Our starting design is an antibody Fv that sits against a largely helical surface of its target, an FAD-dependent pyridine nucleotide-disulfide oxidoreductase from Streptosporangiales. Every structure and binding outcome here is computed, not measured.

The target, possibly one domain of the protein: MALIERECVRQLLESSDPEAALVFVRGDCMVLSEDRIDDEHRRLVVARRRDLDRFLGGGTITEQQVDLLAERLDNAVRDLGA

The starting design, numbered sequentially along each chain: VH: QVQLVQSGAEVKKPGASVKVSCKASGYTFTYYRIHWVRQAPGQGLEWVGWINIFLDITFYAQKFRGRVTMTRDTSISTAYMELSRLRSDDTAVYYCARGDHSLPGAAFAYWGRGTLVTVSS VL: QAVLTQPPSVSGAPGQRVTISCTGSSSFNIASNYVHWYQQLPGTAPKLLIYGDNKRPSGVPDRFSGSKSGTSASLAITGLQAEDEADYYCQSNDFADKIFVFGGGTQLTVL

Predicted structure:
């Protein structure tokens, strides 16, 4: 069972805000723009849109990129003990 | 099999910096975090921080913020920990360790042998 | 001082049962976080002994067991043997704070 689902990753990748953040709250993944991140959510950030820039290469987001990043971000959450 | 091979012992003077390396093999280096844990002579284990290899994101224990930098070079599967403005109480064995996210809680299943850093005047 | 509290030392005779406690603090509560245990023989790196509160990695004898209840975890060793003489550390981590913490360690002596 994935903790970070493809749709959550797609929402992050489609954000125009490089500071948009993927957060993991009580078993759920959500994407917040920087202006909506309060102090509570800031501690729960897993990755920001800008952290993924090297995977975008200026090209169109592919389904393979979404799958890869979902797997990697899921590993990142599990590596912290989630 | 997973191996974490660390650089050799270092002797430093107070005020200097040290950079310890940890070369990983036997797994996909970018899949897992690397943690650094130190142990002063006769003392317990102390967590220093981690680096997410894939994202190049770090998090340090508060005690070390401002003095520690963790980096990696994915082309040679090697993680680094640099500690600056060394003091005598930084004398310790510095371990790298890898969690295993296939285990509940991502316990530290794999450890390097440690690198002794001695800080003396 | 250690974030997780362990007794500094415990002892037992061969064949006996010993337990080592690991208690959270106001700064770190283990009730909702997994606890892991490590064995460290003199001059060696720590070795994972128990993970996820109560699970044994392959190669760890079943005379080692872990448990957790509320804010306290316990490592139990039955059929105590001379080679069990080592230092033992509990460890836990909090996803939200991204921190990893160790207990102060317990020196086990086999008499």
């Amino acid at each position: 069972m994935a903790l970070i689902e493809r749709e959550c990753v797609r929402q992050l990748l489609e954000s125009s805000d490089p500071e948009a953040a993927l957060v993991f709250v009580r078993g759920d993944c959500m994407v917040l723009s920087e202006d909506r991140i309060d102090d509570e959510h800031r501690r729960l950030v897993v990755a920001r849109r800008r952290d993924l820039d090297r995977f975008l290469g200026g090209g169109t987001i592919t389904e393979q990129q979404v799958d890869l990043l979902a797997e990697r971000l899921d590993n990142a959450v599990r590596d912290l003990g989630a | 099999q997973v191996q974490l091979v660390q650089s050799g012992a270092e002797v430093k003077k107070p005020g200097a910096s040290v950079k310890v390396s940890c070369k990983a093999s036997g797994y996909t280096f970018t899949y897992y975090r690397i943690h650094w844990v130190r142990q002063a002579p006769g003392q317990g284990l102390e967590w220093v921080g981690w680096i997410n290899i894939f994202l190049d994101i770090t998090f340090y224990a508060q005690k070390f913020r401002g003095r520690v930098t963790m980096t990696r070079d994915t082309s040679i599967s090697t993680a680094y920990m640099e500690l600056s403005r060394l003091r005598s109480d930084d004398t310790a064995v510095y371990y790298c360790a890898r969690g295993d996210h296939s285990l509940p809680g991502a316990a530290f299943a794999y450890w390097g042998r440690g690198t002794l850093v001695t800080v003396s005047s | 001082q250690a974030v997780l509290t362990q007794p500094p030392s415990v002892s037992g005779a061969p064949g006996q049962r010993v337990t080592i406690s690991c208690t959270g603090s106001s700064s770190f509560n283990i009730a909702s976080n997994y606890v892991h245990w490590y064995q460290q023989l003199p001059g060696t790196a720590p070795k994972l002994l128990i993970y996820g509160d109560n699970k044994r990695p392959s190669g760890v004898p079943d005379r080692f067991s872990g448990s957790k209840s509320g804010t306290s975890a316990s490592l139990a060793i039955t059929g105590l043997q001379a080679e069990d003489e080592a230092d033992y550390y509990c460890q836990s981590n909090d996803f939200a704070d991204k921190i990893f913490v160790f207990g102060g360690g317990t020196q086990l002596t086999v008499l």

The heavy chain lies along the target helix carrying R72, N75 and D79, and reaches across to D51, R54 and F55. The chains meet at target L80, surrounding it with heavy-chain R33 and W50 and light-chain F95, K98 and F100.

We begin with light-chain N93H, in CDR-L3, where the asparagine hydrogen-bonds to the backbone of target L80. Predicted binding is about the same, so the starting design remains the current lead. Histidine bonds to the backbone of target G81 instead and rests against that residue, apparently an even trade.

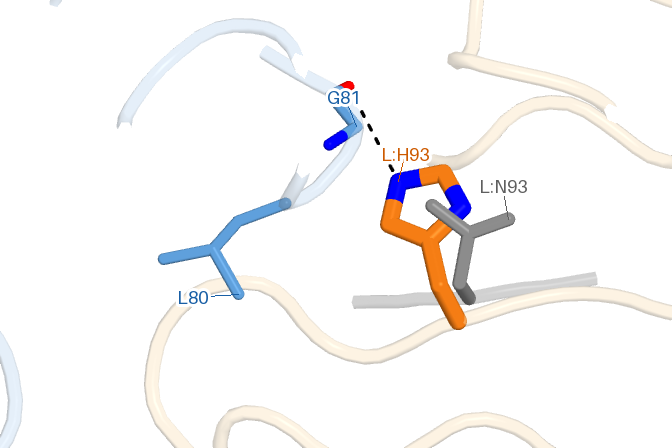
Light-chain N93H beside target L80 and G81, with the old side chain gray, the new one orange and target residues blue. Here and below, any dashes link polar atoms that lie close in one sampled model; only those that persist from model to model count as bonds in the text.

Next is heavy-chain L55P, in CDR-H2, replacing a leucine that leans on target L73. The modelled interaction holds steady, and we keep leucine. Proline touches both L52 and L73 of the target, so a compact nonpolar ring seems an adequate substitute.

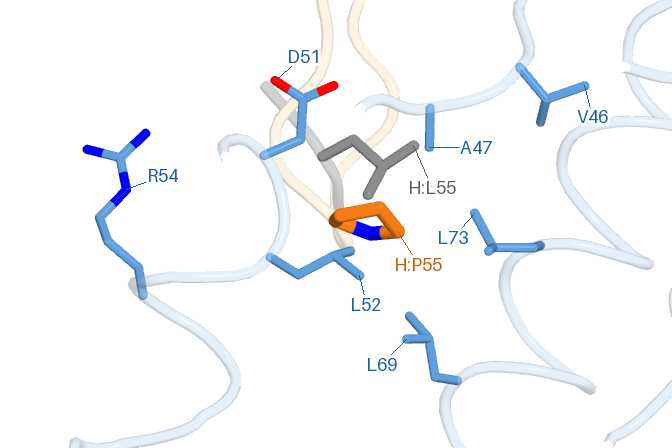
Heavy-chain L55P among target residues including L52, R54 and L73.

Heavy-chain Y31A removes a CDR-H1 tyrosine that lies against target R72. This mutant is predicted to bind better and becomes the current lead. The alanine's backbone hydrogen-bonds to target N75, while heavy-chain T30 and R33 gain backbone bonds to target R72 and D79. Losing the bulky ring probably lets the loop's main chain settle against the helix.

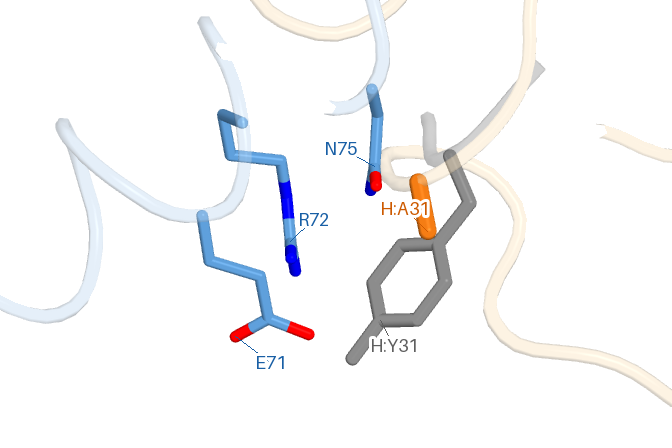
Heavy-chain Y31A with target E71, R72 and N75.

On that background, heavy-chain L55N revisits the leucine beside target L73. The calculation disfavors it, so leucine stays. Asparagine makes a backbone hydrogen bond to target R54 but loses L73. Since proline is tolerated, the likely problem is a polar amide in a spot suited to nonpolar side chains.

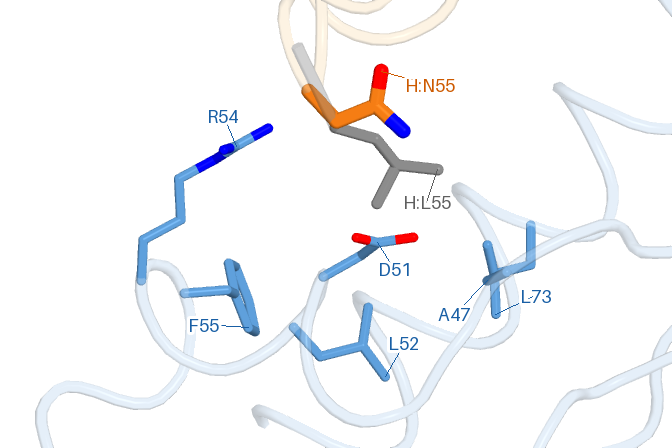
Heavy-chain L55N near target R54, F55 and L73.

Now take light-chain K98V. This CDR-L3 lysine hydrogen-bonds to the target backbone at R43 and V45 and lies against L80. Predicted binding is far worse, and the replacement is dropped. The mutant cannot be placed reliably on the target, so we have no new contacts to read. Presumably the lost bonds matter, since valine's short side chain has no donor to offer backbone carbonyls.

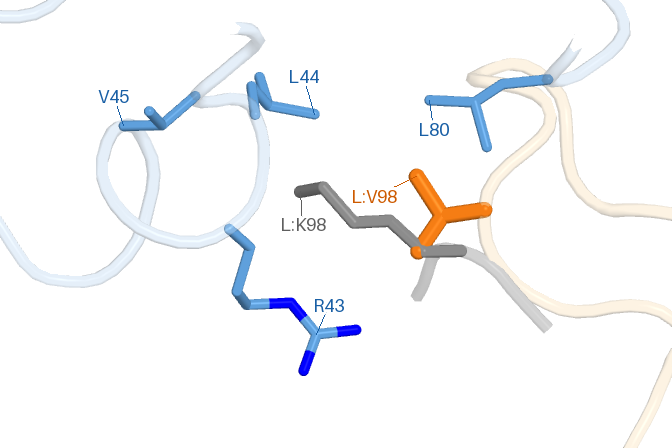
Light-chain K98V laid onto the earlier design's pose, with target R43, L44, V45 and L80.

Heavy-chain A106V enlarges a CDR-H3 alanine that touches target D79. The calculation has no real preference, and alanine remains. Valine finds no lasting contact, while heavy-chain R33 gains a salt bridge to target D79, perhaps offsetting packing lost here and elsewhere.

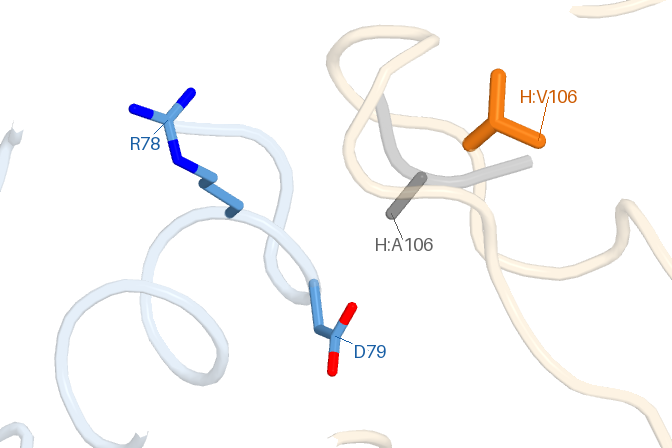
Heavy-chain A106V beside target R78 and D79.

In the same loop, heavy-chain G99A adds a methyl group to a glycine with no consistent target contact. The modelled interaction gets stronger, and this replacement joins Y31A in the current lead. Alanine only grazes target D79, and heavy-chain T30 loses its backbone bond to target R72, so contacts hardly explain the gain. One possibility is that replacing flexible glycine steadies the loop.

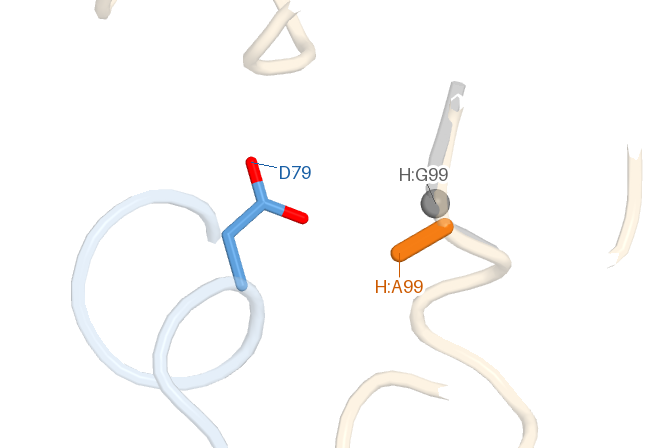
Heavy-chain G99A with target D79.

Heavy-chain A106K puts a positive charge where alanine meets target D79. It is predicted to impair binding severely, so we leave it behind. No dependable bound arrangement emerges. Lysine beside aspartate sounds attractive, but its length may crowd the site, or target R78 may repel it. Either would fit with the shorter, neutral valine being tolerated.

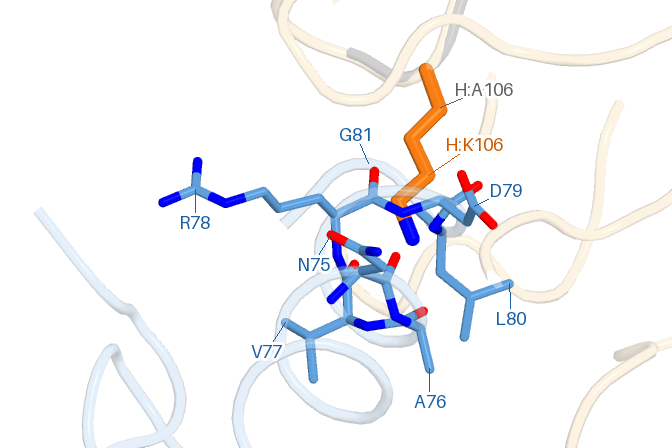
Heavy-chain A106K laid onto the earlier design's pose, along target N75 through G81.

Back in CDR-H1, consider heavy-chain R33F. The arginine hydrogen-bonds to the backbone of target A76, presses against A76, D79 and L80, and makes a backbone bond to D79. The calculation strongly favors this mutant, which becomes the current lead. Phenylalanine keeps all of those contacts except the bond to A76. Nearby, heavy-chain F54 gains target L68, and heavy-chain L55 shifts from target L73 to R54 and F55. The patch formed by target A76 and L80 probably suits a nonpolar ring better than a partly buried charge.

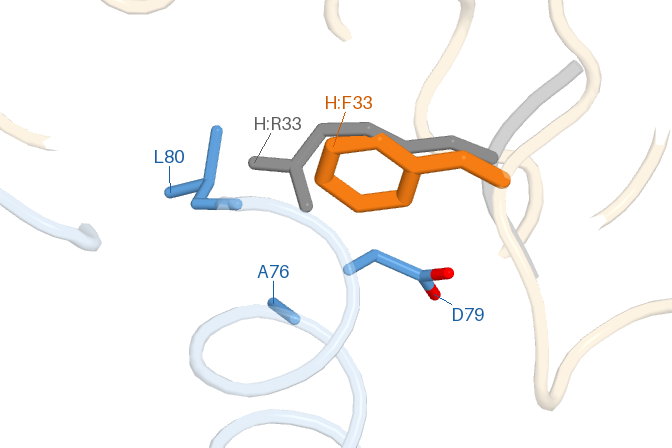
Heavy-chain R33F against target A76, D79 and L80.

Heavy-chain F33I then exchanges that ring, which covers target A76, D79 and L80, for a branched side chain. The modelled interaction gets weaker, and phenylalanine stays. Isoleucine holds on to D79 and L80 but misses A76. This suggests that the position needs the ring's reach and breadth as well as its hydrophobicity.

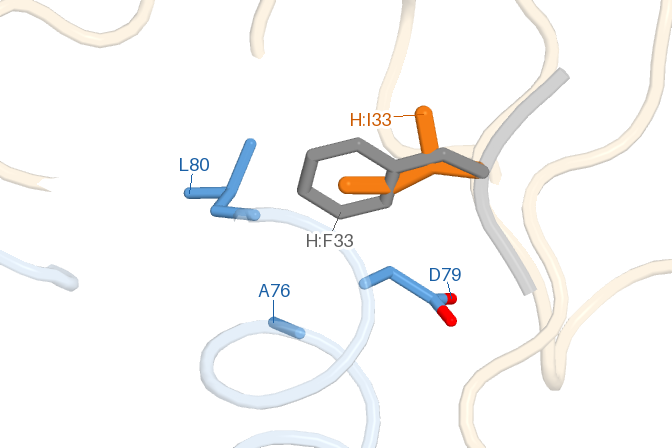
Heavy-chain F33I against target A76, D79 and L80.

With light-chain K98R, we return to the lysine that bonds to the backbone of target R43 and V45 and touches L80. Predicted binding hardly moves, and we retain lysine. Arginine keeps only the V45 bond. Set beside valine, it suggests that a long, positive donor reaching the target backbone is what counts.

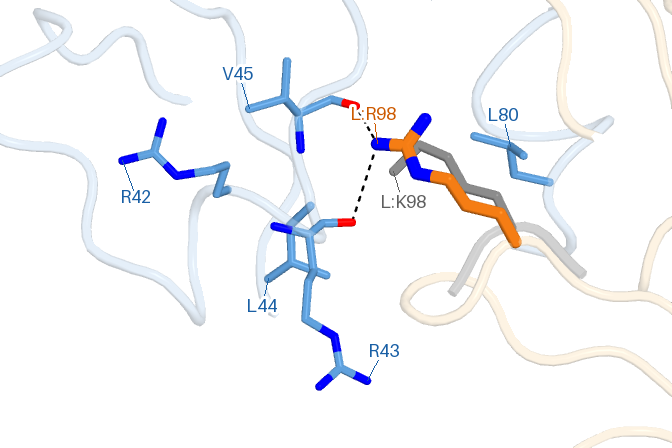
Light-chain K98R near target R43, V45 and L80.

Heavy-chain A99H replaces the alanine that just brushes target D79. The two come out about level in the calculation, so alanine is carried forward. Histidine lies against D79 and hydrogen-bonds to both its side chain and its backbone, but some packing disappears elsewhere. Those losses, or the cost of taking polar groups out of water, may cancel the new bonds.

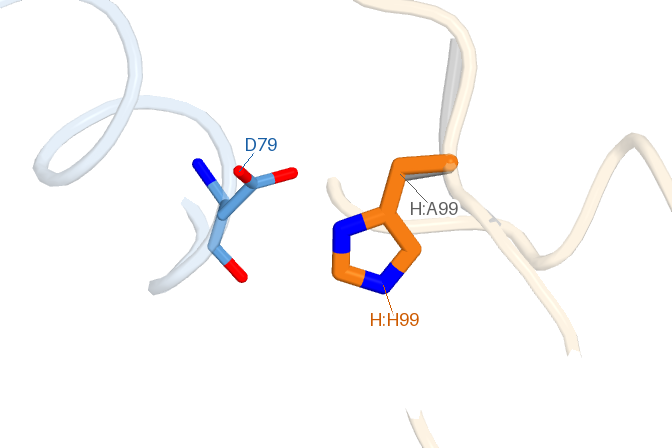
Heavy-chain A99H with target D79.

Light-chain N33R alters a CDR-L1 asparagine that makes no persistent contact with the target. It is predicted neither to improve nor to impair binding, and the current lead stands. Arginine finds no partner either, probably because the target is too far away.

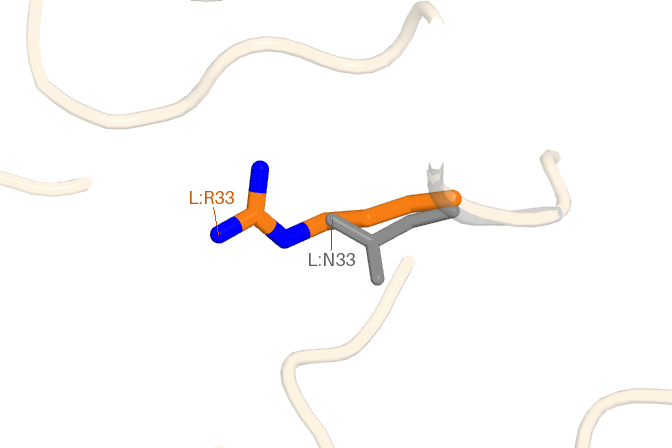
Light-chain N33R, with no target residue close enough to draw.

Light-chain P57A changes a CDR-L2 proline that also lacks a regular target contact. The modelled interaction is essentially unchanged, and proline is kept. Alanine likewise stays clear of the target, which probably explains the indifference.

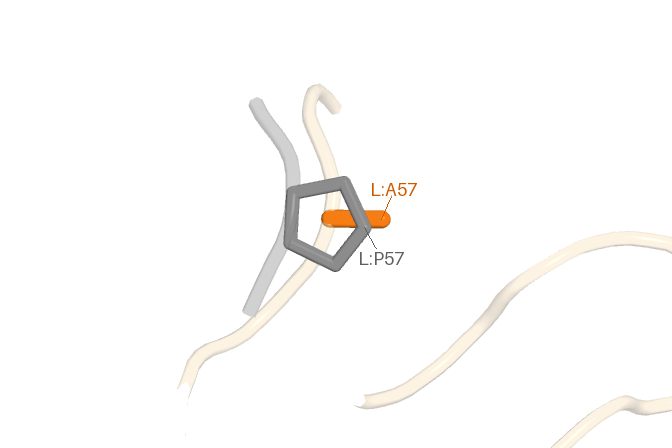
Light-chain P57A, with no target residue in drawing range.

Heavy-chain H101Q concerns a CDR-H3 histidine that spans target N75, R78 and D79, hydrogen-bonding to the N75 backbone and to D79. The mutant is predicted to bind about equally well, so histidine stays. Glutamine reproduces those contacts and adds a bond to the N75 side chain, while heavy-chain A31 loses its own bond to that residue. Either polar side chain seems able to do the job.

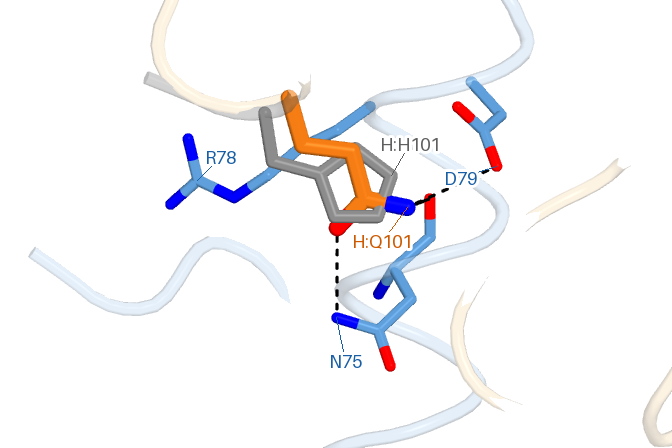
Heavy-chain H101Q beside target N75, R78 and D79.

The best design overall therefore carries heavy-chain Y31A, R33F and G99A, and it is predicted to bind far better than the start.

Its sequence: VH: QVQLVQSGAEVKKPGASVKVSCKASGYTFTAYFIHWVRQAPGQGLEWVGWINIFLDITFYAQKFRGRVTMTRDTSISTAYMELSRLRSDDTAVYYCARADHSLPGAAFAYWGRGTLVTVSS VL: QAVLTQPPSVSGAPGQRVTISCTGSSSFNIASNYVHWYQQLPGTAPKLLIYGDNKRPSGVPDRFSGSKSGTSASLAITGLQAEDEADYYCQSNDFADKIFVFGGGTQLTVL

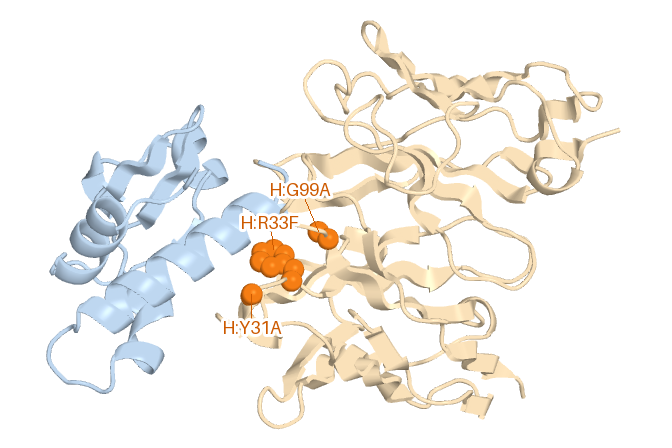
The whole final complex, with the target pale blue, the binder pale orange and the side chains that differ from the start as orange spheres.

So what does this target want? The predictions favor a nonpolar enclosure around target L80, built from heavy-chain F33 and W50 and light-chain F95 and F100, with the ring at heavy-chain 33 also reaching target A76. Heavy-chain F54 covers a second patch at target F55, L68 and L69. Of these aromatic positions, only 33 is varied here, so the case for the others rests on their modelled contacts.

Around that core, the calculation prefers a small residue at heavy-chain 31, a nonpolar one at 55 and alanine over glycine at 99, where histidine does about as well. It accepts histidine or glutamine at heavy-chain 101. At light-chain 98 it favors lysine or arginine bonding to the target backbone, next to the salt bridge between light-chain D97 and target R43.

The predictions argue most strongly against valine at light-chain 98, lysine at heavy-chain 106 and arginine at heavy-chain 33. They also disfavor tyrosine at heavy-chain 31, isoleucine at 33 and asparagine at 55. On this surface, a side chain that fits appears to be worth more than an extra hydrogen bond or a positive charge beside target D79.